A tryptophan sits on a helix of this MerR family transcriptional regulator from Actinomycetes, about a turn beyond three consecutive aspartates. That meeting of a greasy ring and an acidic patch was part of the surface facing a series of nanobody variants. All structures and binding effects described here were predicted by computer, not measured in a laboratory.

Target: MSFYSPGETAEKSGFSIDTLRYYEKIGLLSDIARNAAGRRVFTDDDLAWLHMLRCLRETGMPIAEMLRFSELLRGGEETFKERVELLEAHDRRVEEQIAVLKTQQEHIQWKIGYYRKLT

Starting nanobody: EVQLVESGGGLVQPGGSLTLSCAASGFTFSTYRMAWYRQAPGKKRELVAFINSDGTPAYMDSVKGRFTISRDNAKNSVYLQMNSLRAEDTAVYYCAARLEDGLSTSWGQGTLVTVSS

Backbone model:
């Protein structure tokens, strides 16, 4: 397994170092390992979790729900059903967002056509 | 409920050896990564070693070549063989399990290792 510095983790995850510190402060990242010098050491598991957090954030999950999801994960195997329910609810919200974006895209396409006719 | 119970700590002279054990229950042990951490007084908890479910180990540079992590999936146990002990290895040692998607860490209560003359 590989170990990563905070800088390497920021590069690989696409989050800034300040965001990684903030996530640790609010509990989205927990139990980050330290080396003998006391510096943070991230693992492949931490990167996998950060990729999940990026997915959730980029699809518009509120920070409060991301924190709730983190708490469910800390609850272990007993919370599997609740995790599925949370992600299913988010998936439905993503479907609604896709529908809205498609409607707005249609309006943009109409406007493009309008201006092309004037040229 | 996840339970991790460490044992085998004690007082040892520099250059000596100890074997720590961790008995696990309450989860599917054979499919999870296990780890040892340690915390010296006044210092932050530090990673020592990981062992994957398939038995592949990884070590921090501070212990590489002196410590050996192993697991026995039939006994739900993980071990840390510590050789060539130094004063800076003095710490409370914690067994840890990384449960489900690498997100939660379950901890034992710790076992004290003191390396002193």
């Amino acid at each position: 397994m590989s170990f990563y510095s905070p800088g390497e983790t920021a590069e690989k995850s696409g989050f800034s170092i300040d965001t990684l510190r903030y996530y640790e402060k609010i509990g989205l990242l927990s139990d980050i390992a330290r080396n003998a010098a006391g510096r943070r050491v991230f693992t492949d598991d931490d990167l996998a979790w950060l990729h999940m957090l990026r997915c959730l954030r980029e699809t518009g999950m509120p920070i409060a729900e991301m924190l709730r999801f983190s708490e469910l994960l800390r609850g272990g195997e007993e919370t599997f059903k609740e995790r599925v329910e949370l992600l299913e609810a988010h998936d439905r919200r993503v479907e609604e967002q896709i529908a809205v974006l498609k409607t707005q895209q249609e309006h943009i396409q109409w406007k493009i056509g309008y201006y092309r006719k004037l040229t | 409920e996840v339970q991790l119970v460490e044992s085998g700590g004690g007082l040892v002279q520099p250059g000596g050896s100890l074997t720590l054990s961790c008995a696990a229950s309450g989860f599917t042990f054979s499919t999870y990564r296990m780890a040892w951490y340690r915390q010296a007084p006044g210092k932050k908890r530090e990673l020592v070693a990981f062992i994957n479910s398939d038995g592949t180990p990884a070590y921090m540079d501070s212990v590489k070549g002196r410590f050996t992590i192993s697991r026995d999936n039939a006994k739900n146990s993980v071990y840390l063989q510590m050789n060539s002990l130094r004063a800076e290895d003095t710490a409370v040692y914690y067994c840890a399990a990384r449960l489900e998607d690498g997100l939660s860490t379950s901890w034992g209560q710790g076992t004290l290792v003191t390396v002193s003359s």

Numbering runs sequentially along each chain, not by an antibody scheme. Each variant was built on and compared with the reference, meaning the best design so far.

## L103V

The L103V variant was predicted to bind about as well as the starting design. Leucine at this CDR3 position rested against the target's W49 and L73, and the shorter valine still reached both. The reference kept leucine.

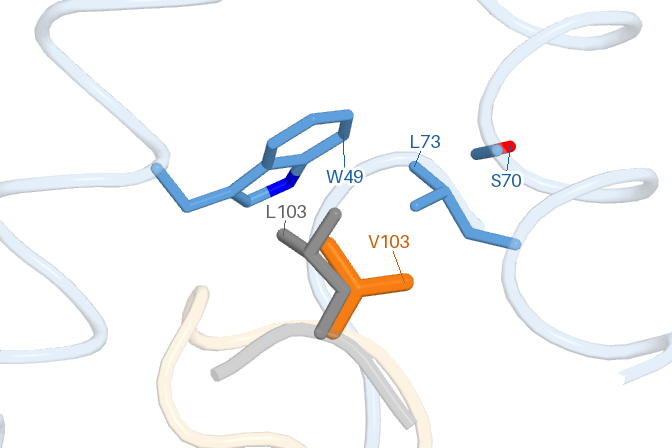
L103V beside target W49, S70 and L73, with the old side chain gray, the new one orange and target residues blue. The close-ups each come from a single predicted structure, whose polar contacts are dashed; a bond that most other predictions lack is treated as absent in the text.

## A58G and T105D

Together, A58G and T105D destabilized the modelled complex and were dropped. In CDR2, A58 had touched the target's M1 and F3, while T105 in CDR3 lay against target D31. The variant had no reliable pose, but losing a methyl group or bringing two acids together could each have hurt.

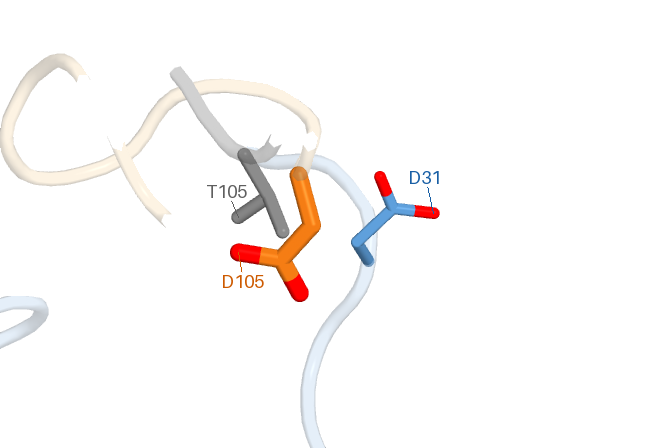
T105D beside target D31.

## Y59G

If Y59G were made, binding would probably be compromised, so tyrosine stayed. This CDR2 residue only grazed the target's F3, and the variant could not be placed with confidence. The contacts did not explain the loss, though the ring may have supported the nanobody's own fold.

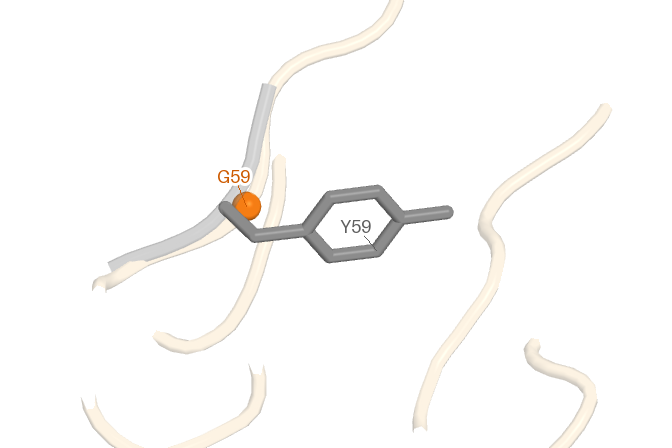
Y59G, with no target residue close enough to draw.

## T28N

The computed verdict on T28N was essentially unchanged binding. Threonine in CDR1 had barely reached the target's E77, and where asparagine would sit was uncertain. The reference stood.

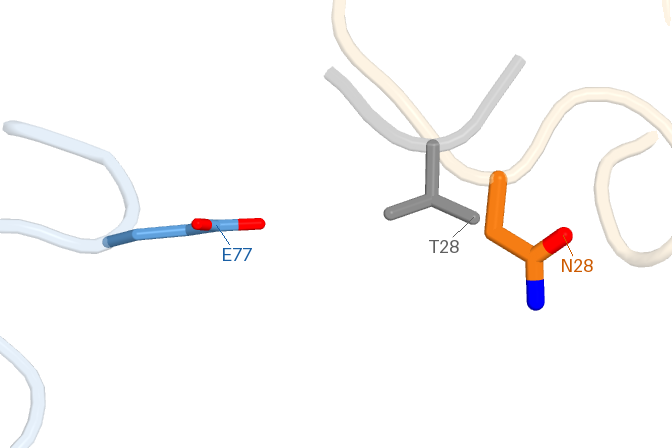
T28N beside target E77.

## R98N and T105Q

R98N with T105Q left the nanobody a weaker predicted binder, and neither was kept. In CDR3, R98 had formed a salt bridge with the target's D46, and T105 had touched target D31. Neutral asparagine cannot replace that charge pairing, but with two changes and no dependable pose, the cause remained open.

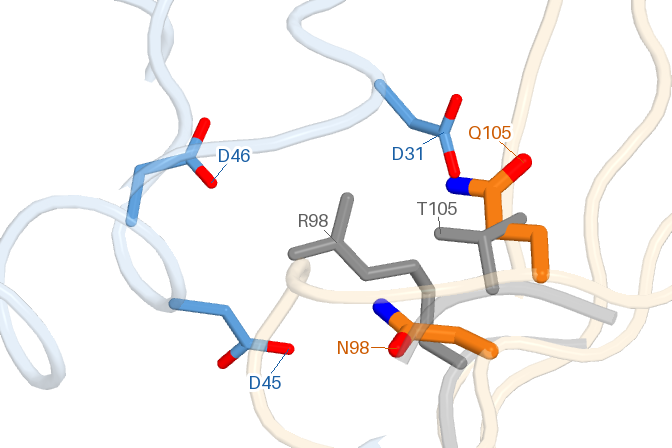
R98N and T105Q with target D31, D45 and D46.

## S104G

The S104G variant was expected to bind about as well as the reference. Serine in CDR3 had leaned on the target's R74, whereas glycine only brushed target S30, D31 and R74. The serine side chain apparently contributed little, though it stayed.

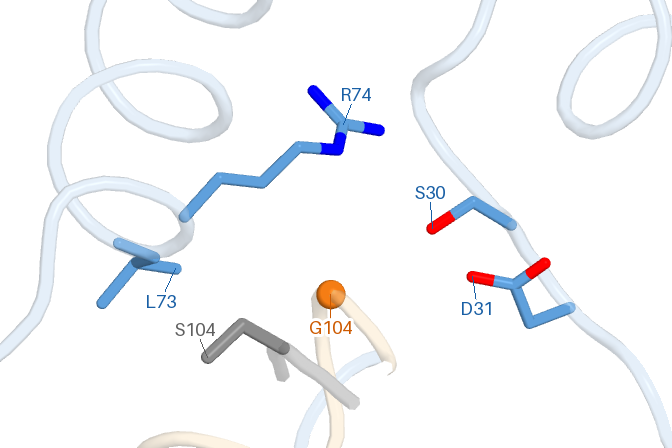
S104G among target S30, D31, L73 and R74.

## R98E

R98E destabilized the predicted complex and was discarded. It put a negative charge where arginine had paired with the target's D46. No trustworthy pose emerged, but both variants lacking this arginine fared worse, suggesting that the salt bridge mattered.

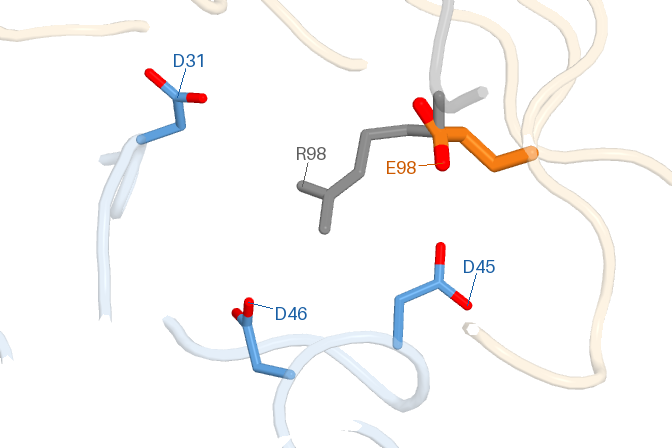
R98E with target D31, D45 and D46.

## L103I

With L103I, binding would probably be little affected. Isoleucine kept leucine's contacts with the target's W49 and L73, touched target S70 and made a backbone hydrogen bond to target S30. The patch seemed content with any of the three branched hydrophobic residues tried, and leucine remained.

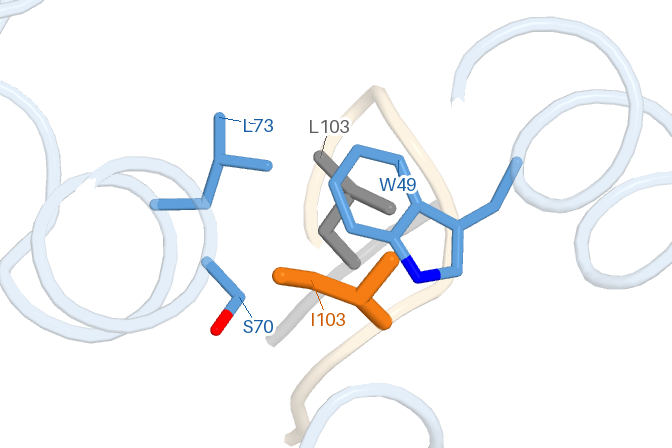
L103I beside target W49, S70 and L73.

## R33Y

The verdict on R33Y was improved predicted binding, making it the new reference. Arginine in CDR1 had formed a salt bridge with the target's D45. Tyrosine still lay against that aspartate, hydrogen-bonded to it and also reached target M1, while the nanobody's framework E46 gained a hydrogen bond to the backbone of target A36. A ring offering both packing surface and a hydroxyl may have outweighed the lost charge in this setting.

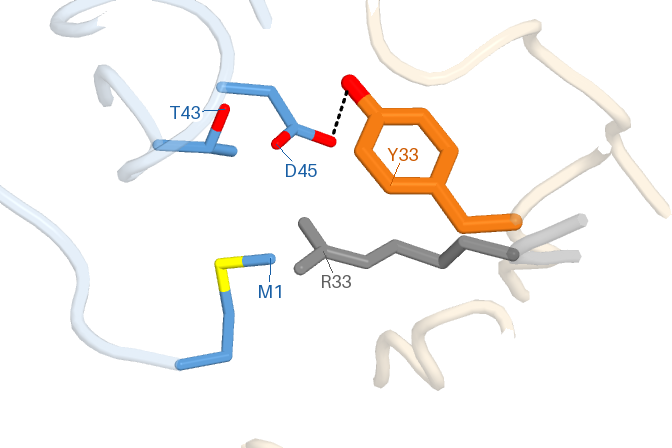
R33Y with target M1, T43 and D45.

## T31L and N52Y

T31L and N52Y made the nanobody a stronger predicted binder, and both were carried forward. In CDR1, threonine had only grazed the target's E77, but leucine settled against both E77 and F80. Nearby, the nanobody's T28 and Y32 gained hydrogen bonds to that glutamate.

In CDR2, position 52 traded a faint touch on target M1 for faint touches on D44 and D45, and the nanobody's Y33 and A58 lost their packing against that methionine. Leucine against an aromatic ring was a plausible source of the gain, although neither change was tested alone.

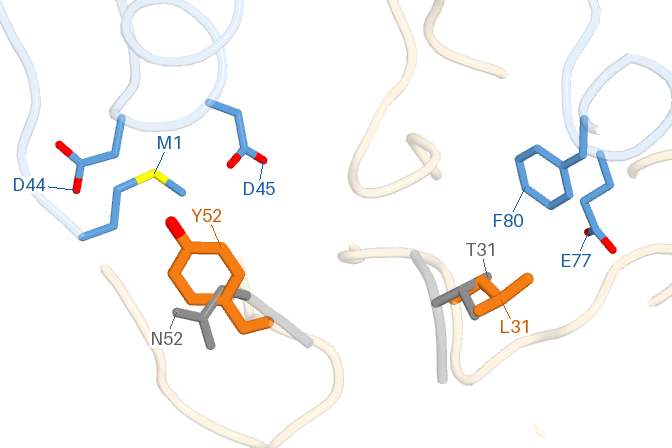
T31L and N52Y with target M1, D44, D45, E77 and F80.

## A58S and E100D

The variant with A58S and E100D was predicted to bind far worse and was set aside. The nanobody's A58 had rested on target F3, while E100 in CDR3 barely met target D45. A hydroxyl may have suited the phenyl ring poorly, or the shorter acid may have disturbed its loop. Without a reliable pose, the size of the loss went unexplained.

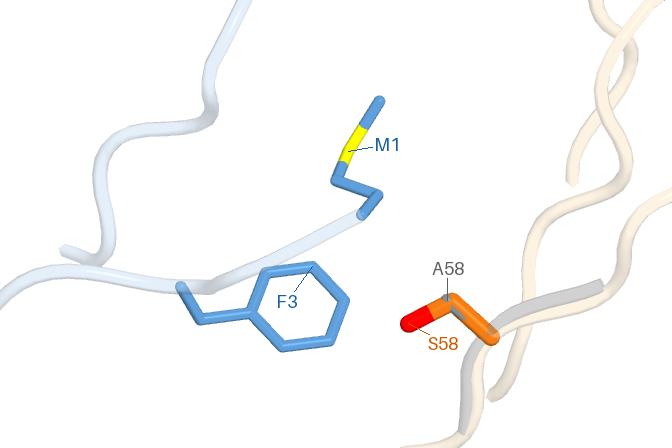
A58S laid onto the earlier design's pose, with target M1 and F3.

## Y33R and D101Y

Y33R and D101Y together stabilized the modelled complex, giving a new reference. The restored arginine recovered its salt bridge with the target's D45 and hydrogen-bonded to target T43. In CDR3, position 101 exchanged a backbone hydrogen bond to target R83 for packing against target A48, and the nanobody's T105 gained a hydrogen bond to target D31.

Arginine had earlier been beaten by tyrosine at position 33, so the benefit may have come from D101Y or from the combination. Both changes made the binder more positive opposite an acidic helix.

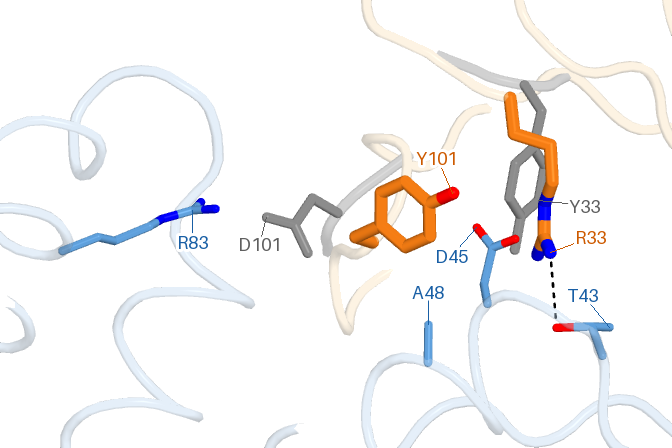
Y33R and D101Y with target T43, D45, A48 and R83.

## Y52S and T105D

If Y52S and T105D were made, binding would probably suffer, so the reference stood. By now the nanobody's Y52 packed against and hydrogen-bonded to target D45, and its T105 hydrogen-bonded to target D31. Neither replacement held a steady contact. Repulsion between D105 and the target's aspartate would fit both variants carrying it, but that change was never isolated.

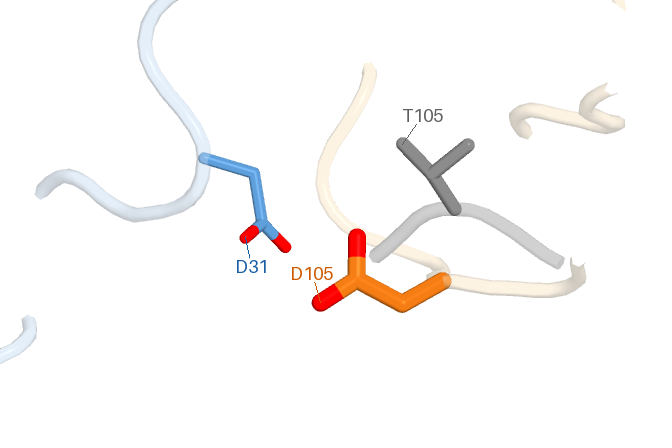
T105D beside target D31.

## Y52R

The computed verdict on Y52R was improved binding, and it joined the reference. Tyrosine's contacts with the target's D45 gave way to a salt bridge with target D44 and a hydrogen bond to target S2. The nanobody's R33 also paired with that D44, while losing its bond to target T43. A flexible polar side chain may have fitted this acidic corner better than a bulky ring.

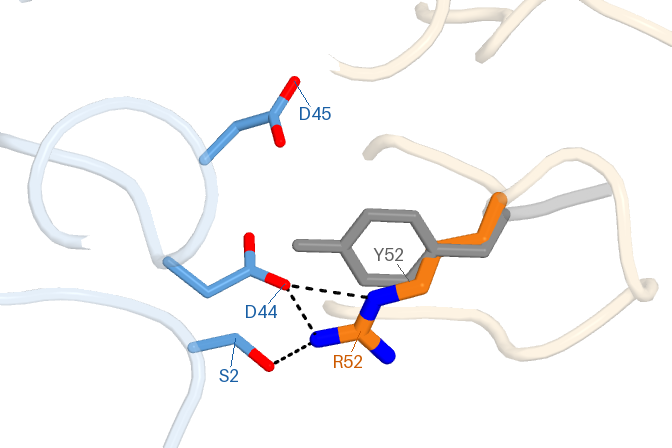
Y52R with target S2, D44 and D45.

## T28S and Y59F

T28S and Y59F left the nanobody an about equally good predicted binder and were not adopted. Serine kept both hydrogen bonds that threonine now made to the target's E77, and phenylalanine grazed target F3 as tyrosine had. Set beside Y59G, this suggested that the ring at position 59 mattered more than its hydroxyl.

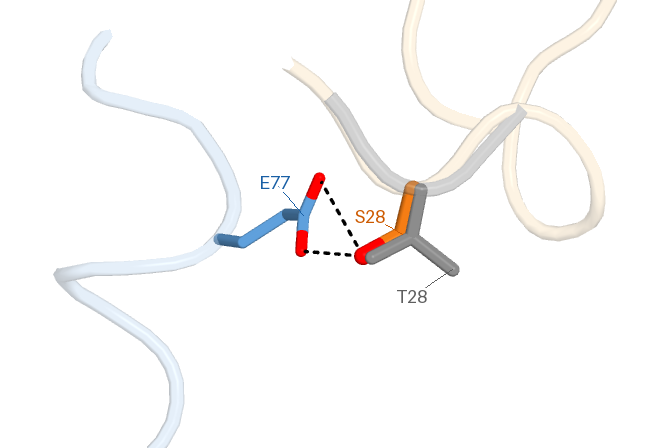
T28S beside target E77.

## F27W and Y101I

The variant with F27W and Y101I was predicted to bind far worse, and neither change was kept. In CDR1, either ring at position 27 scarcely reached the target's E77. The nanobody's Y101 had lain against target D45 with a backbone hydrogen bond to it, whereas isoleucine's backbone bonded to target R83.

The nanobody's R33 also lost its salt bridge to target D44 and its packing against D45, although its R52 gained a bridge to the latter. This rearrangement may have been costly, but the larger tryptophan could also have strained CDR1.

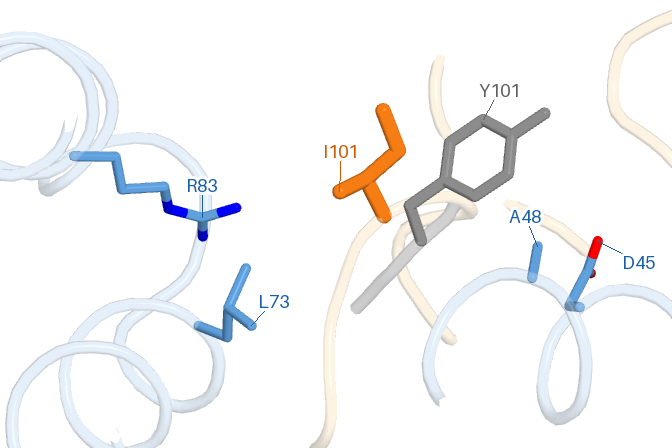
Y101I with target D45, A48, L73 and R83.

## R52N

R52N left the modelled complex about as stable, and arginine stayed. Asparagine made no lasting contact, giving up the target's S2 and D44, while the nanobody's Y32 and R33 gained hydrogen bonds to target E77 and T43, respectively. The salt bridge therefore looked dispensable, and Y52R may have helped largely by removing tyrosine.

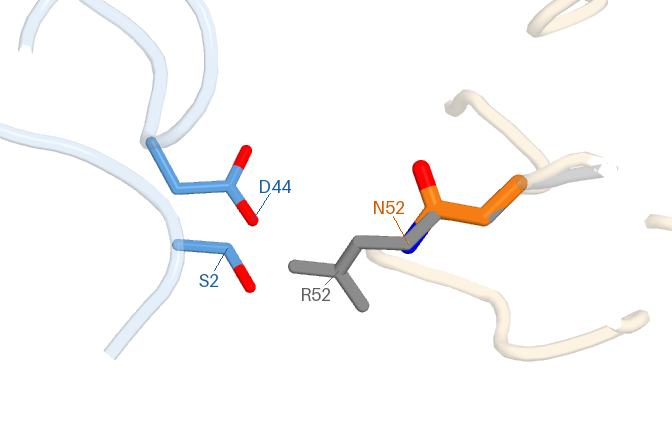
R52N with target S2 and D44.

## What this target wants

The best design was the reference established by Y52R. It differed from the start by T31L, N52R and D101Y, and was predicted to bind far better, with a confidently modelled interface.

Final nanobody: EVQLVESGGGLVQPGGSLTLSCAASGFTFSLYRMAWYRQAPGKKRELVAFIRSDGTPAYMDSVKGRFTISRDNAKNSVYLQMNSLRAEDTAVYYCAARLEYGLSTSWGQGTLVTVSS

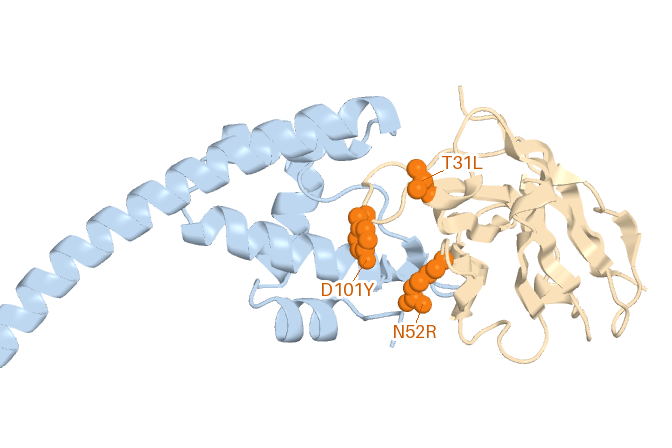
The whole final complex, with the target pale blue, the binder pale orange and side chains that differ from the start as orange spheres.

At the target's acidic D44, D45 and D46, the predictions favored a binder with arginine at 98 and the combination of R33 and Y101. Arginine and asparagine served similarly at 52. Hydrophobic binder residues covered other patches: L31 and L99 on target F80, a branched side chain at 103 on target W49 and L73, and L47, F50, A58 and M60 around target F3. Small hydroxyl-bearing residues suited two other target acids, with threonine or serine at 28 facing E77 and threonine at 105 facing D31.

The predictions disfavored reversing the binder's charge at 98 or stripping the ring from 59. Evidence from paired changes alone also argued against aspartate at 105, glycine or serine at 58, and the E100D, F27W and Y101I changes.